Fitting a nanobody to the LOB domain of an Arabidopsis protein

A helical protein surface poses an awkward chemical problem: oily and polar side chains sit side by side, and a binder must cover the former without depriving the latter of hydrogen bonds. Here that surface belonged to the LOB domain of Arabidopsis thaliana LOB domain-containing protein 39, and the binder was a nanobody. All structures and outcomes below are a model's predictions, untested by experiment.

Target sequence: MSCNGCRVLRKGCSETCILRPCLQWIESAESQGHATVFVAKFFGRAGLMSFISSVPELQRPALFQSLLFEACGRTVNPVNGAVGMLWTRNWHVCQAAVETVLRGGTL

Starting nanobody: QLQLVESGGGLVQAGGSMRLSCAASGSIFGTGFGWHRQAPGKQRELVAAIMLGSTFYDDSVKGRFTISRDNTKNTVYLQMNSLKVEDTAVYYCARVGPDDYDNTYWGQGTQVTVSS

Predicted starting complex, target first:
């Protein structure tokens, strides 16, 4: 059965899917789909898959989390992005943006 | 364990340019990096930071310094132009870990001395 990420991207996947492990930290199937659509829209589908495949397997879930935070951060703060919010002690703004995306909300 | 090696520091005349490099022993993809500096008698301060594509600069260096990364070489760069004596410091490359930024990895530092 295709993972929730591949399903929303309208692609099939197998037991060797590199995206399926990246989504396991997200509790709900619906939120896994919301996160995948948002990240793929921001970086491009090909770009997303290229990023994930370019790192060792054990690092891929953390990379996906980073991509989600970066996409959310650059959406809500285009000038400084996620890294700027971290260093200016506004990380809670970035976290709230991520939660909104997970719920299927609009930034 | 990730190791960081800074290079590119040295002596430069005011108004000059210098490029610092921070080579990592493993993949830097998906992590944040910052360049910090510490002048004698002062606290370490953030100069520039980068995460994937977003960047942050301290006001004192905006327009003069540019942070960038090369993921194929696992290297982060700091291009420093229009250098001032006030930029004299030891420059440190630091990684911000993906597990909520409580895992900061530091390099050994490289001295930058700007003479008038």
């Amino acid at each position: 059965m295709s993972c929730n990420g591949c399903r929303v991207l309208r692609k099939g996947c197998s037991e060797t899917c590199i995206l399926r492990p990246c989504l396991q930290w997200i509790e709900s199937a619906e939120s896994q789909g919301h996160a995948t659509v948002f990240v793929a829209k921001f970086f491009g589908r090909a770009g997303l898959m290229s990023f994930i495949s370019s790192v060792p397997e054990l690092q891929r879930p953390a990379l996906f989390q980073s991509l989600l935070f970066e996409a959310c951060g650059r959406t809500v703060n285009p000038v400084n992005g996620a890294v700027g919010m971290l260093w200016t002690r506004n990380w809670h703004v970035c976290q709230a943006a991520v939660e909104t995306v997970l719920r299927g909300g609009t930034l | 364990q990730l190791q960081l090696v800074e290079s590119g520091g040295g002596l430069v005349q005011a108004g000059g340019s210098m490029r610092l490099s921070c080579a990592a022993s493993g993949s830097i993809f998906g992590t944040g990096f910052g360049w910090h500096r510490q002048a004698p008698g002062k606290q370490r301060e953030l100069v520039a930071a980068i995460m994937l594509g977003s960047t942050f600069y301290d006001d004192s260096v905006k327009g003069r310094f540019t942070i960038s990364r090369d993921n194929t070489k696992n290297t982060v760069y700091l291009q420093m132009n229009s250098l001032k004596v006030e930029d004299t410091a030891v420059y440190y490359c630091a990684r911000v870990g993906p597990d909520d930024y409580d895992n900061t990895y530091w390099g050994q530092g490289t001295q930058v001395t700007v003479s008038s």

Numbering is sequential along each chain, with no antibody scheme. Each variant was built on the best design so far, called the reference.

The starting nanobody had no reliable placement on the target. The first variant combined G32S and F33M in the CDR1 loop with V96K in CDR3, and predicted affinity improved greatly. Ser32 hydrogen-bonded to target Trp87, Met33 grazed it, and Lys96 lay against target Leu86 and Trp87. Surrounding that indole ring probably anchored this new reference.

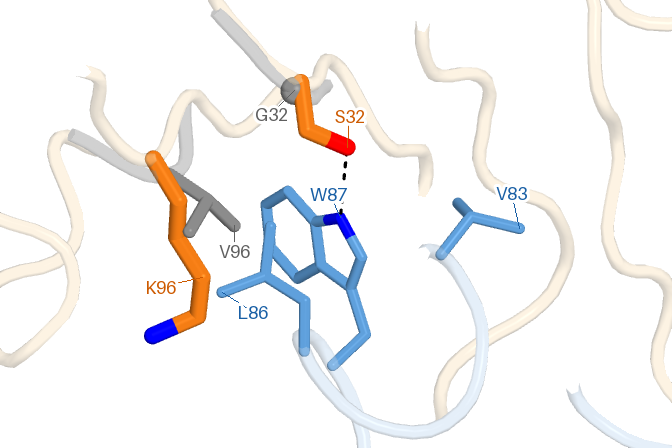
V96K and G32S near target Leu86 and Trp87, with the old binder overlaid on the new pose, old side chains gray, new ones orange and target residues blue. Only one of the repeated predictions is pictured each time, with dashes for its possible hydrogen bonds; the text counts only contacts that most of the models share.

Next came G30Y, with M51F and G53R in CDR2. Only Met51 had touched the target, at Ala82, Val83 and Trp91. The modelled complex was tighter and became the reference. On the target, Tyr30 covered Gln59, Ala62 and Leu63, the new Phe51 ring met Ser66, Glu70, Ala82 and Val83, and Arg53 reached Phe43. The broader footprint likely helped.

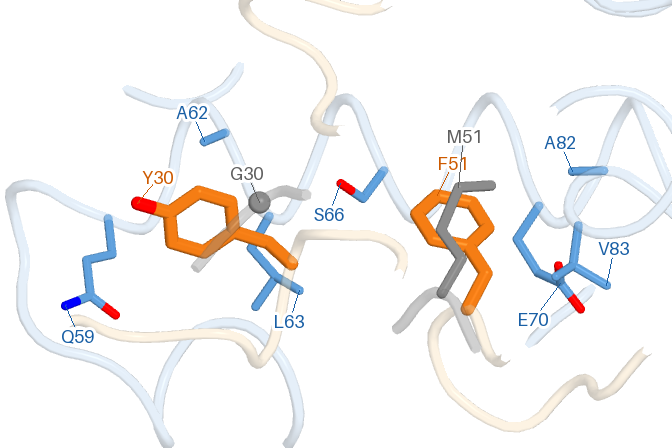
M51F and G30Y near target Gln59, Leu63, Glu70 and Val83.

G34F, F56Q and R95V replaced two residues that brushed target Trp87 and a ring, Phe56, that covered target Asn80, Val83, Gly84 and Thr88. The predicted interaction was far weaker, with no dependable pose. Losing the ring or crowding position 34 could have been responsible.

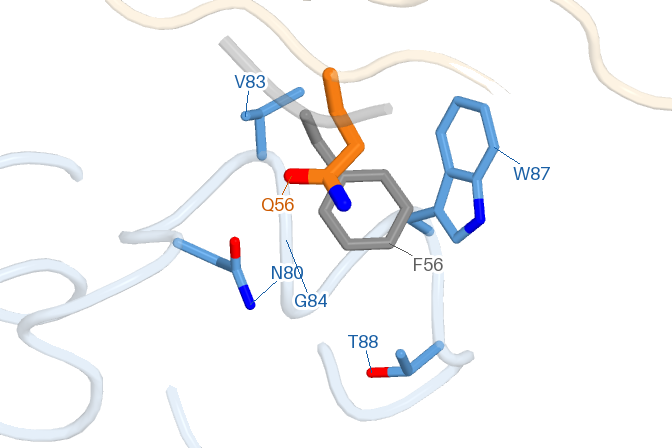
F56Q near target Asn80, Val83, Gly84 and Thr88.

R53S, K96W and P98S altered Arg53 on target Phe43, Lys96 on target Leu86 and Trp87, and a barely engaged proline. Computed affinity slipped sharply. Ser98 gained hydrogen bonds, but the pose shifted, Ser53 lost contact and Trp96 missed target Trp87, perhaps undermining the anchor.

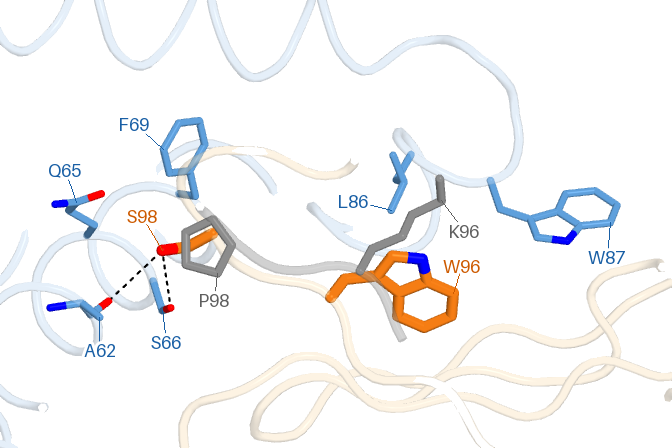
P98S and K96W near target Ala62, Ser66, Leu86 and Trp87.

S32G, F51L, F56Y and P98V changed the serine bonded to target Trp87, both rings on target Val83, and the same proline. This variant was expected to track the reference closely. Gly32 and Leu51 touched less, while Val98 reached target Phe69 and Trp91, so gains may have offset losses.

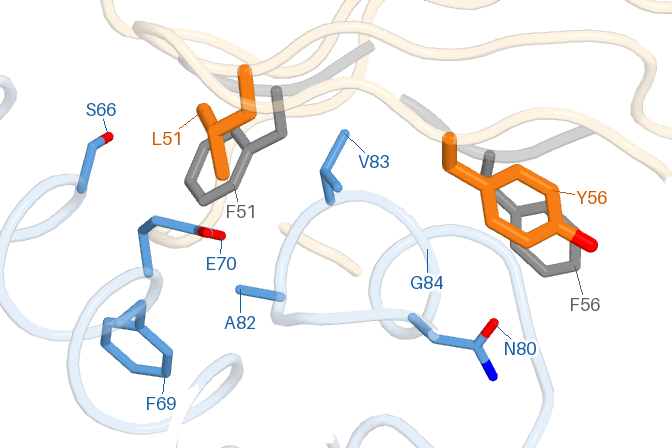
F51L and F56Y near target Glu70, Asn80, Ala82 and Val83.

F29A, T31L, F56Y and D102E followed. Phe29 had rested on target Phe51, Val55 and Leu63, while Thr31 and Asp102 had no lasting contacts. The modelled grip tightened, and all four were kept. Ala29 touched less, Tyr56 retained its predecessor's partners, and Ser27 gained a hydrogen bond to target Gln59. These contacts did not reveal which mutation helped.

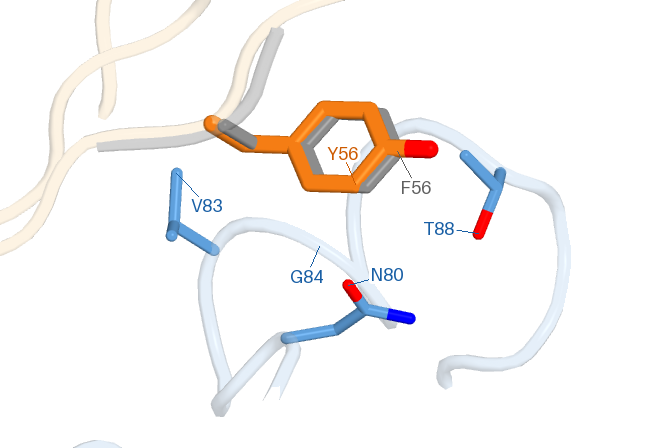
F56Y near target Asn80, Val83, Gly84 and Thr88.

R53D, P98V and E102R replaced Arg53, now on target Phe51, Pro98 on target Ala62, and the unengaged Glu102. Predicted affinity declined steeply. Asp53 barely reached the target, Val98 found no steady partner, and Ser27 lost its bond. An acid in the loop facing target Glu70 may have been unfavorable.

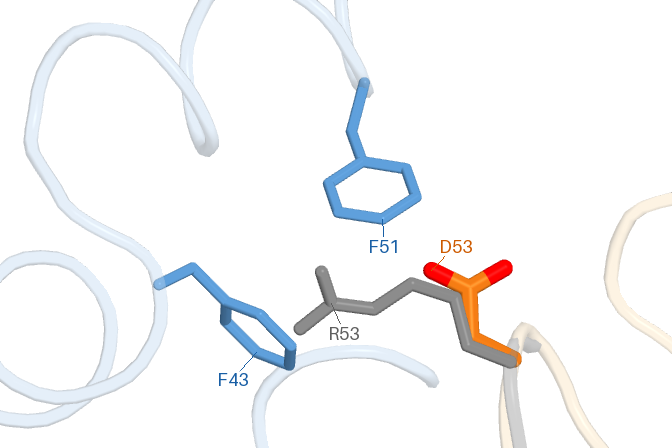
R53D near target Phe43 and Phe51.

Y30F, F51L and P98I changed residues lying on target Leu63, Glu70 and Ala62, respectively. The computed complex was weaker. Ile98 reached target Phe69 and Trp91, but Phe30 lacked Tyr30's backbone hydrogen bond to target Ser66, and Leu51 held only target Val83. Those losses apparently outweighed the gain.

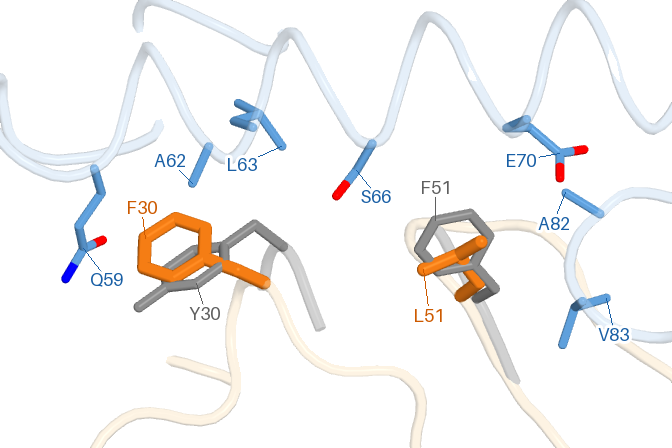
Y30F and F51L near target Leu63, Ser66, Glu70 and Val83.

L52F, Y56A and E102T altered Leu52 on target Ser66, Leu67 and Glu70, the ring over target Gly84, and a free glutamate. The predicted interaction was much weaker. Phe52 touched more of the target, but Ala56 only skimmed its patch, again suggesting that a ring mattered there.

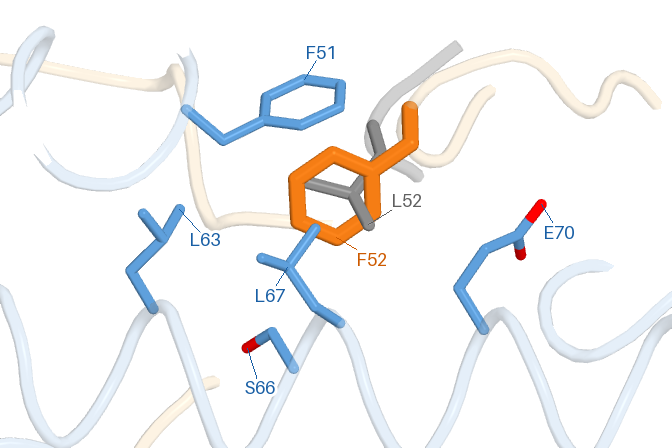
L52F near target Phe51, Leu63, Leu67 and Glu70.

Y30N, A49V, L52W and Y101L came together. The old residues' target partners included Leu63, Trp87, Leu67 and Phe69, respectively. Modelled affinity fell a long way. Asn30 nearly lost contact, Leu101 let go of target Phe69, and Trp52 moved onto Tyr30's former patch, seemingly a poor substitute.

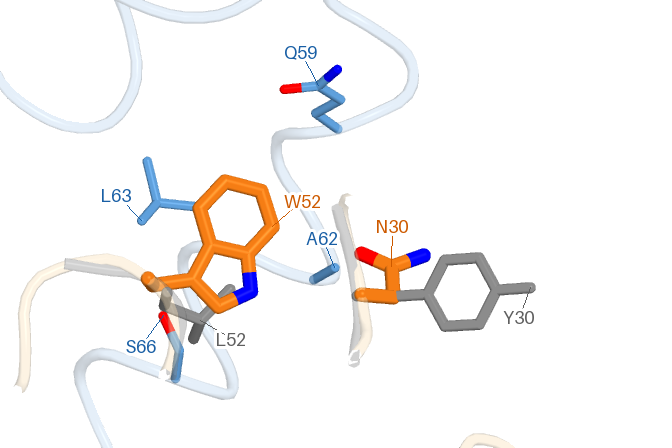
L52W and Y30N near target Gln59, Ala62 and Leu63, with the old binder overlaid on the new pose.

G97S, P98V and D99P rewrote a CDR3 stretch whose only steady contact was Pro98 on target Ala62. The variant was predicted to roughly match the reference. Val98 reached target Gln65, Ser66, Phe69 and Trp91, but the neighboring mutations may have cancelled any benefit by constraining the loop.

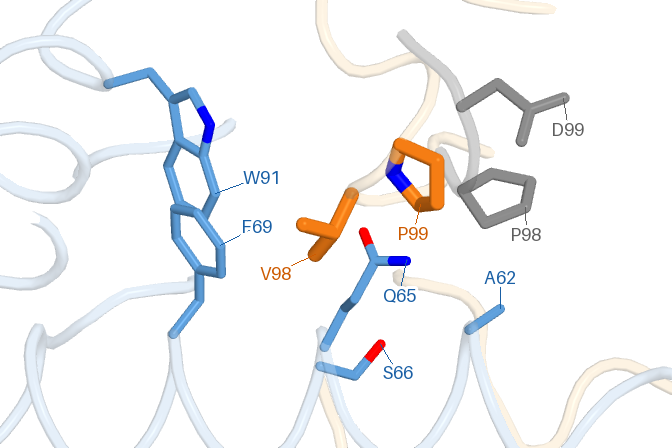
P98V and D99P near target Ala62, Gln65, Phe69 and Trp91.

The binder was next altered by S32L, F51E, T55Y and T104L. Ser32 and Thr104 had touched target Trp87, Thr55 had grazed target Val83, and binder Phe51 had lain against target Glu70. The computed grip loosened drastically, leaving no credible pose. Charge repulsion from Glu51 and the loss of Ser32's hydrogen bond were both plausible causes.

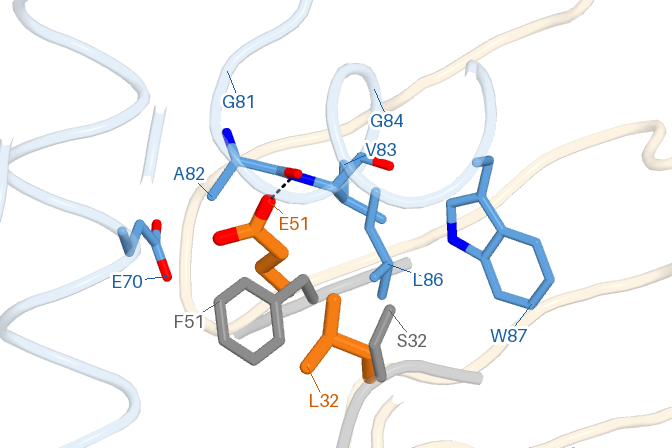
F51E and S32L near target Glu70, Val83 and Trp87.

R95I alone replaced an arginine that brushed target Trp87. Predicted affinity held steady. Ile95 was equally peripheral, suggesting that the charge there mattered little.

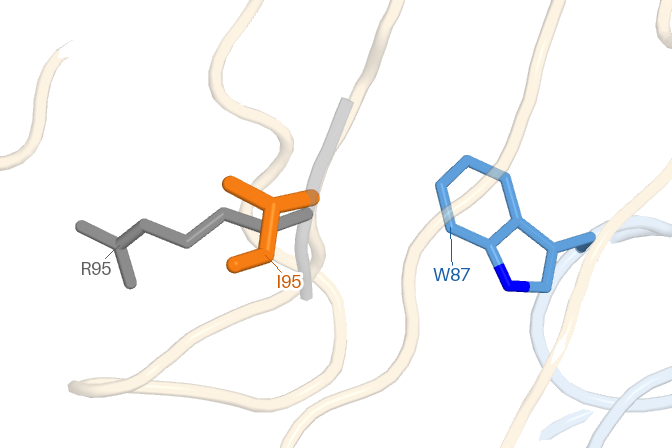
R95I near target Trp87.

A29W, T55I and R95K changed residues in slight contact with target Leu63, Val83 and Trp87, respectively. The modelled complex was about as tight as before. Trp29 covered target Phe51, Val55 and Leu63, as phenylalanine once had, so bulk there seemed dispensable.

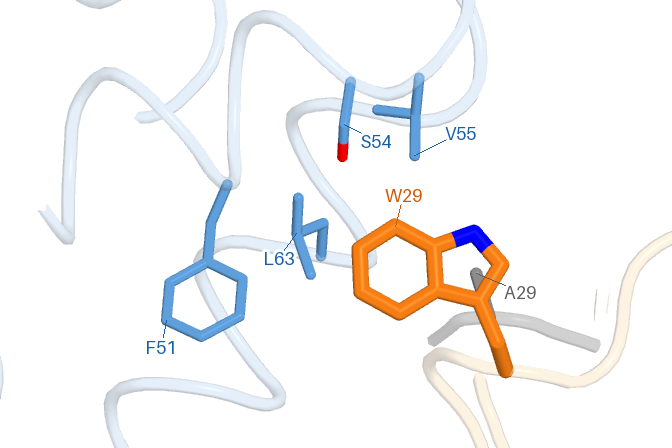
A29W near target Phe51, Val55 and Leu63.

P98V was then made alone, replacing the proline on target Ala62. It made the predicted interaction slightly stronger and was carried forward. Val98 met target Gln65, Phe69 and Trp91, probably adding hydrophobic burial, though Tyr101 gave up target Leu86.

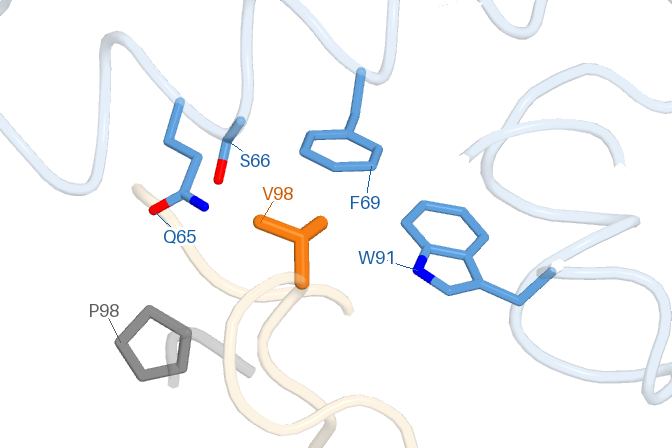
P98V near target Gln65, Phe69 and Trp91, with the old binder overlaid on the new pose.

Y30N, F51L, R53L and V98I replaced residues on target Leu63, Ala82, Phe51 and Trp91, respectively. Computed affinity slipped. Ile98 kept valine's partners, but Asn30 held only target Ala62, and Leu51 lost target Ser66 and Ala82. Removing both rings was the likeliest cost.

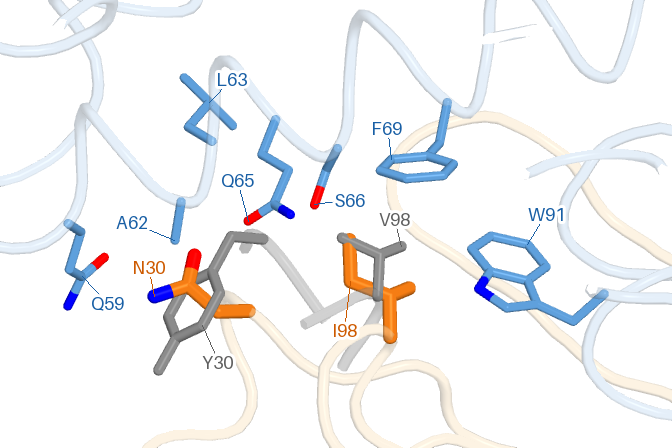
V98I and Y30N near target Ala62, Leu63, Phe69 and Trp91.

M33V, L52Q and Y101Q changed Met33 beside target Trp87, Leu52 on target Leu67 and Glu70, and Tyr101 on target Trp91 and Gln95. The variant was expected to underperform the reference. Gln52 hydrogen-bonded to target Ser66, but Tyr30's bond to that serine vanished, as did binder Ser54's to target Arg74. Glutamine may also have suited the oily neighbors less well.

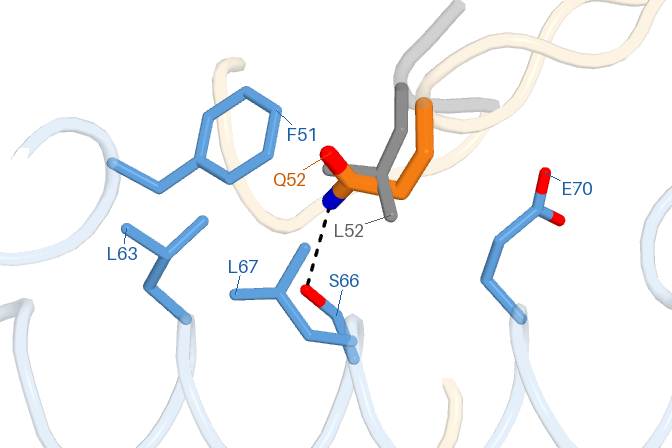
L52Q near target Ser66, Leu67 and Glu70.

S27H, G34I and R95I altered the serine bonded to target Gln59 and two residues grazing target Trp87. The predicted grip loosened greatly. His27 kept the bond, while Ile34 pressed on target Trp87 and the binder's framework residues His36 and Leu46 lost it. Since R95I had been neutral alone, crowding at position 34 was the leading suspect.

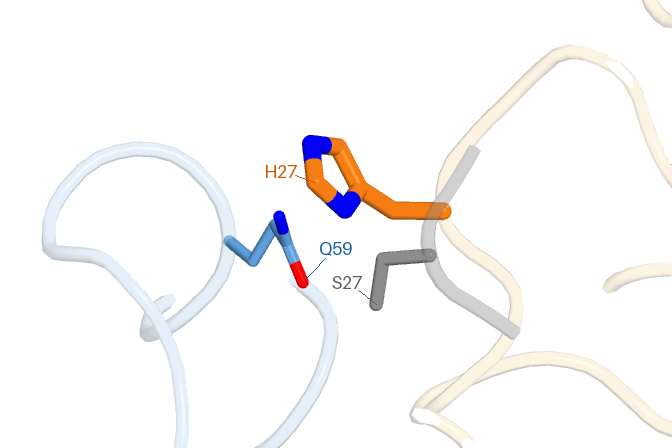
S27H near target Gln59.

The best design was therefore the one made by adding P98V alone, and it was predicted to bind far better than the start, in a confident pose. It carried F29A, G30Y, T31L, G32S, F33M, M51F, G53R, F56Y, V96K, P98V and D102E.

Final nanobody: QLQLVESGGGLVQAGGSMRLSCAASGSIAYLSMGWHRQAPGKQRELVAAIFLRSTYYDDSVKGRFTISRDNTKNTVYLQMNSLKVEDTAVYYCARKGVDDYENTYWGQGTQVTVSS

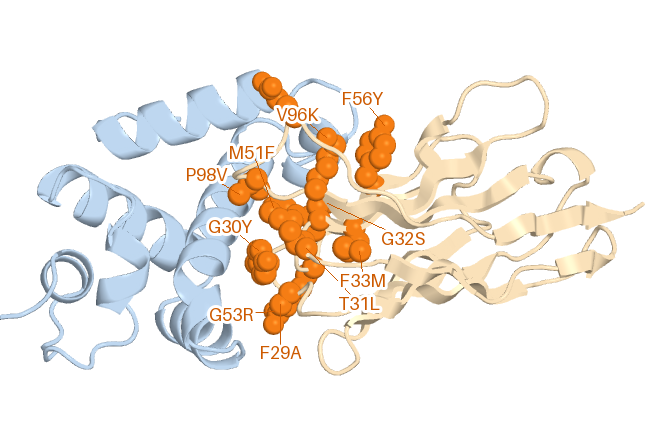
The whole final complex, with the target pale blue, the binder pale orange and side chains that differ from the start as orange spheres.

The predictions favored a binder that cradled target Trp87, with a hydrogen bond from Ser32, packing from His36, Leu46, Ala49 and Lys96, and room left by Gly34. They also favored aromatic rings at binder positions 30, 51 and 56, covering the target around Leu63, Glu70 and Val83. Leu52 suited target Leu67, Val98 and Tyr101 suited target Trp91, and the binder's Ser27 and Ser54 supplied hydrogen bonds to polar target residues. Positions 29 and 95 appeared tolerant.

Most mutations came in groups, so these preferences remain inferences. With that caution, the predictions argued against bulk at binder position 34, large rings at 52 or 96, acids at 51 or 53, and small or polar replacements for the rings at 30 and 56.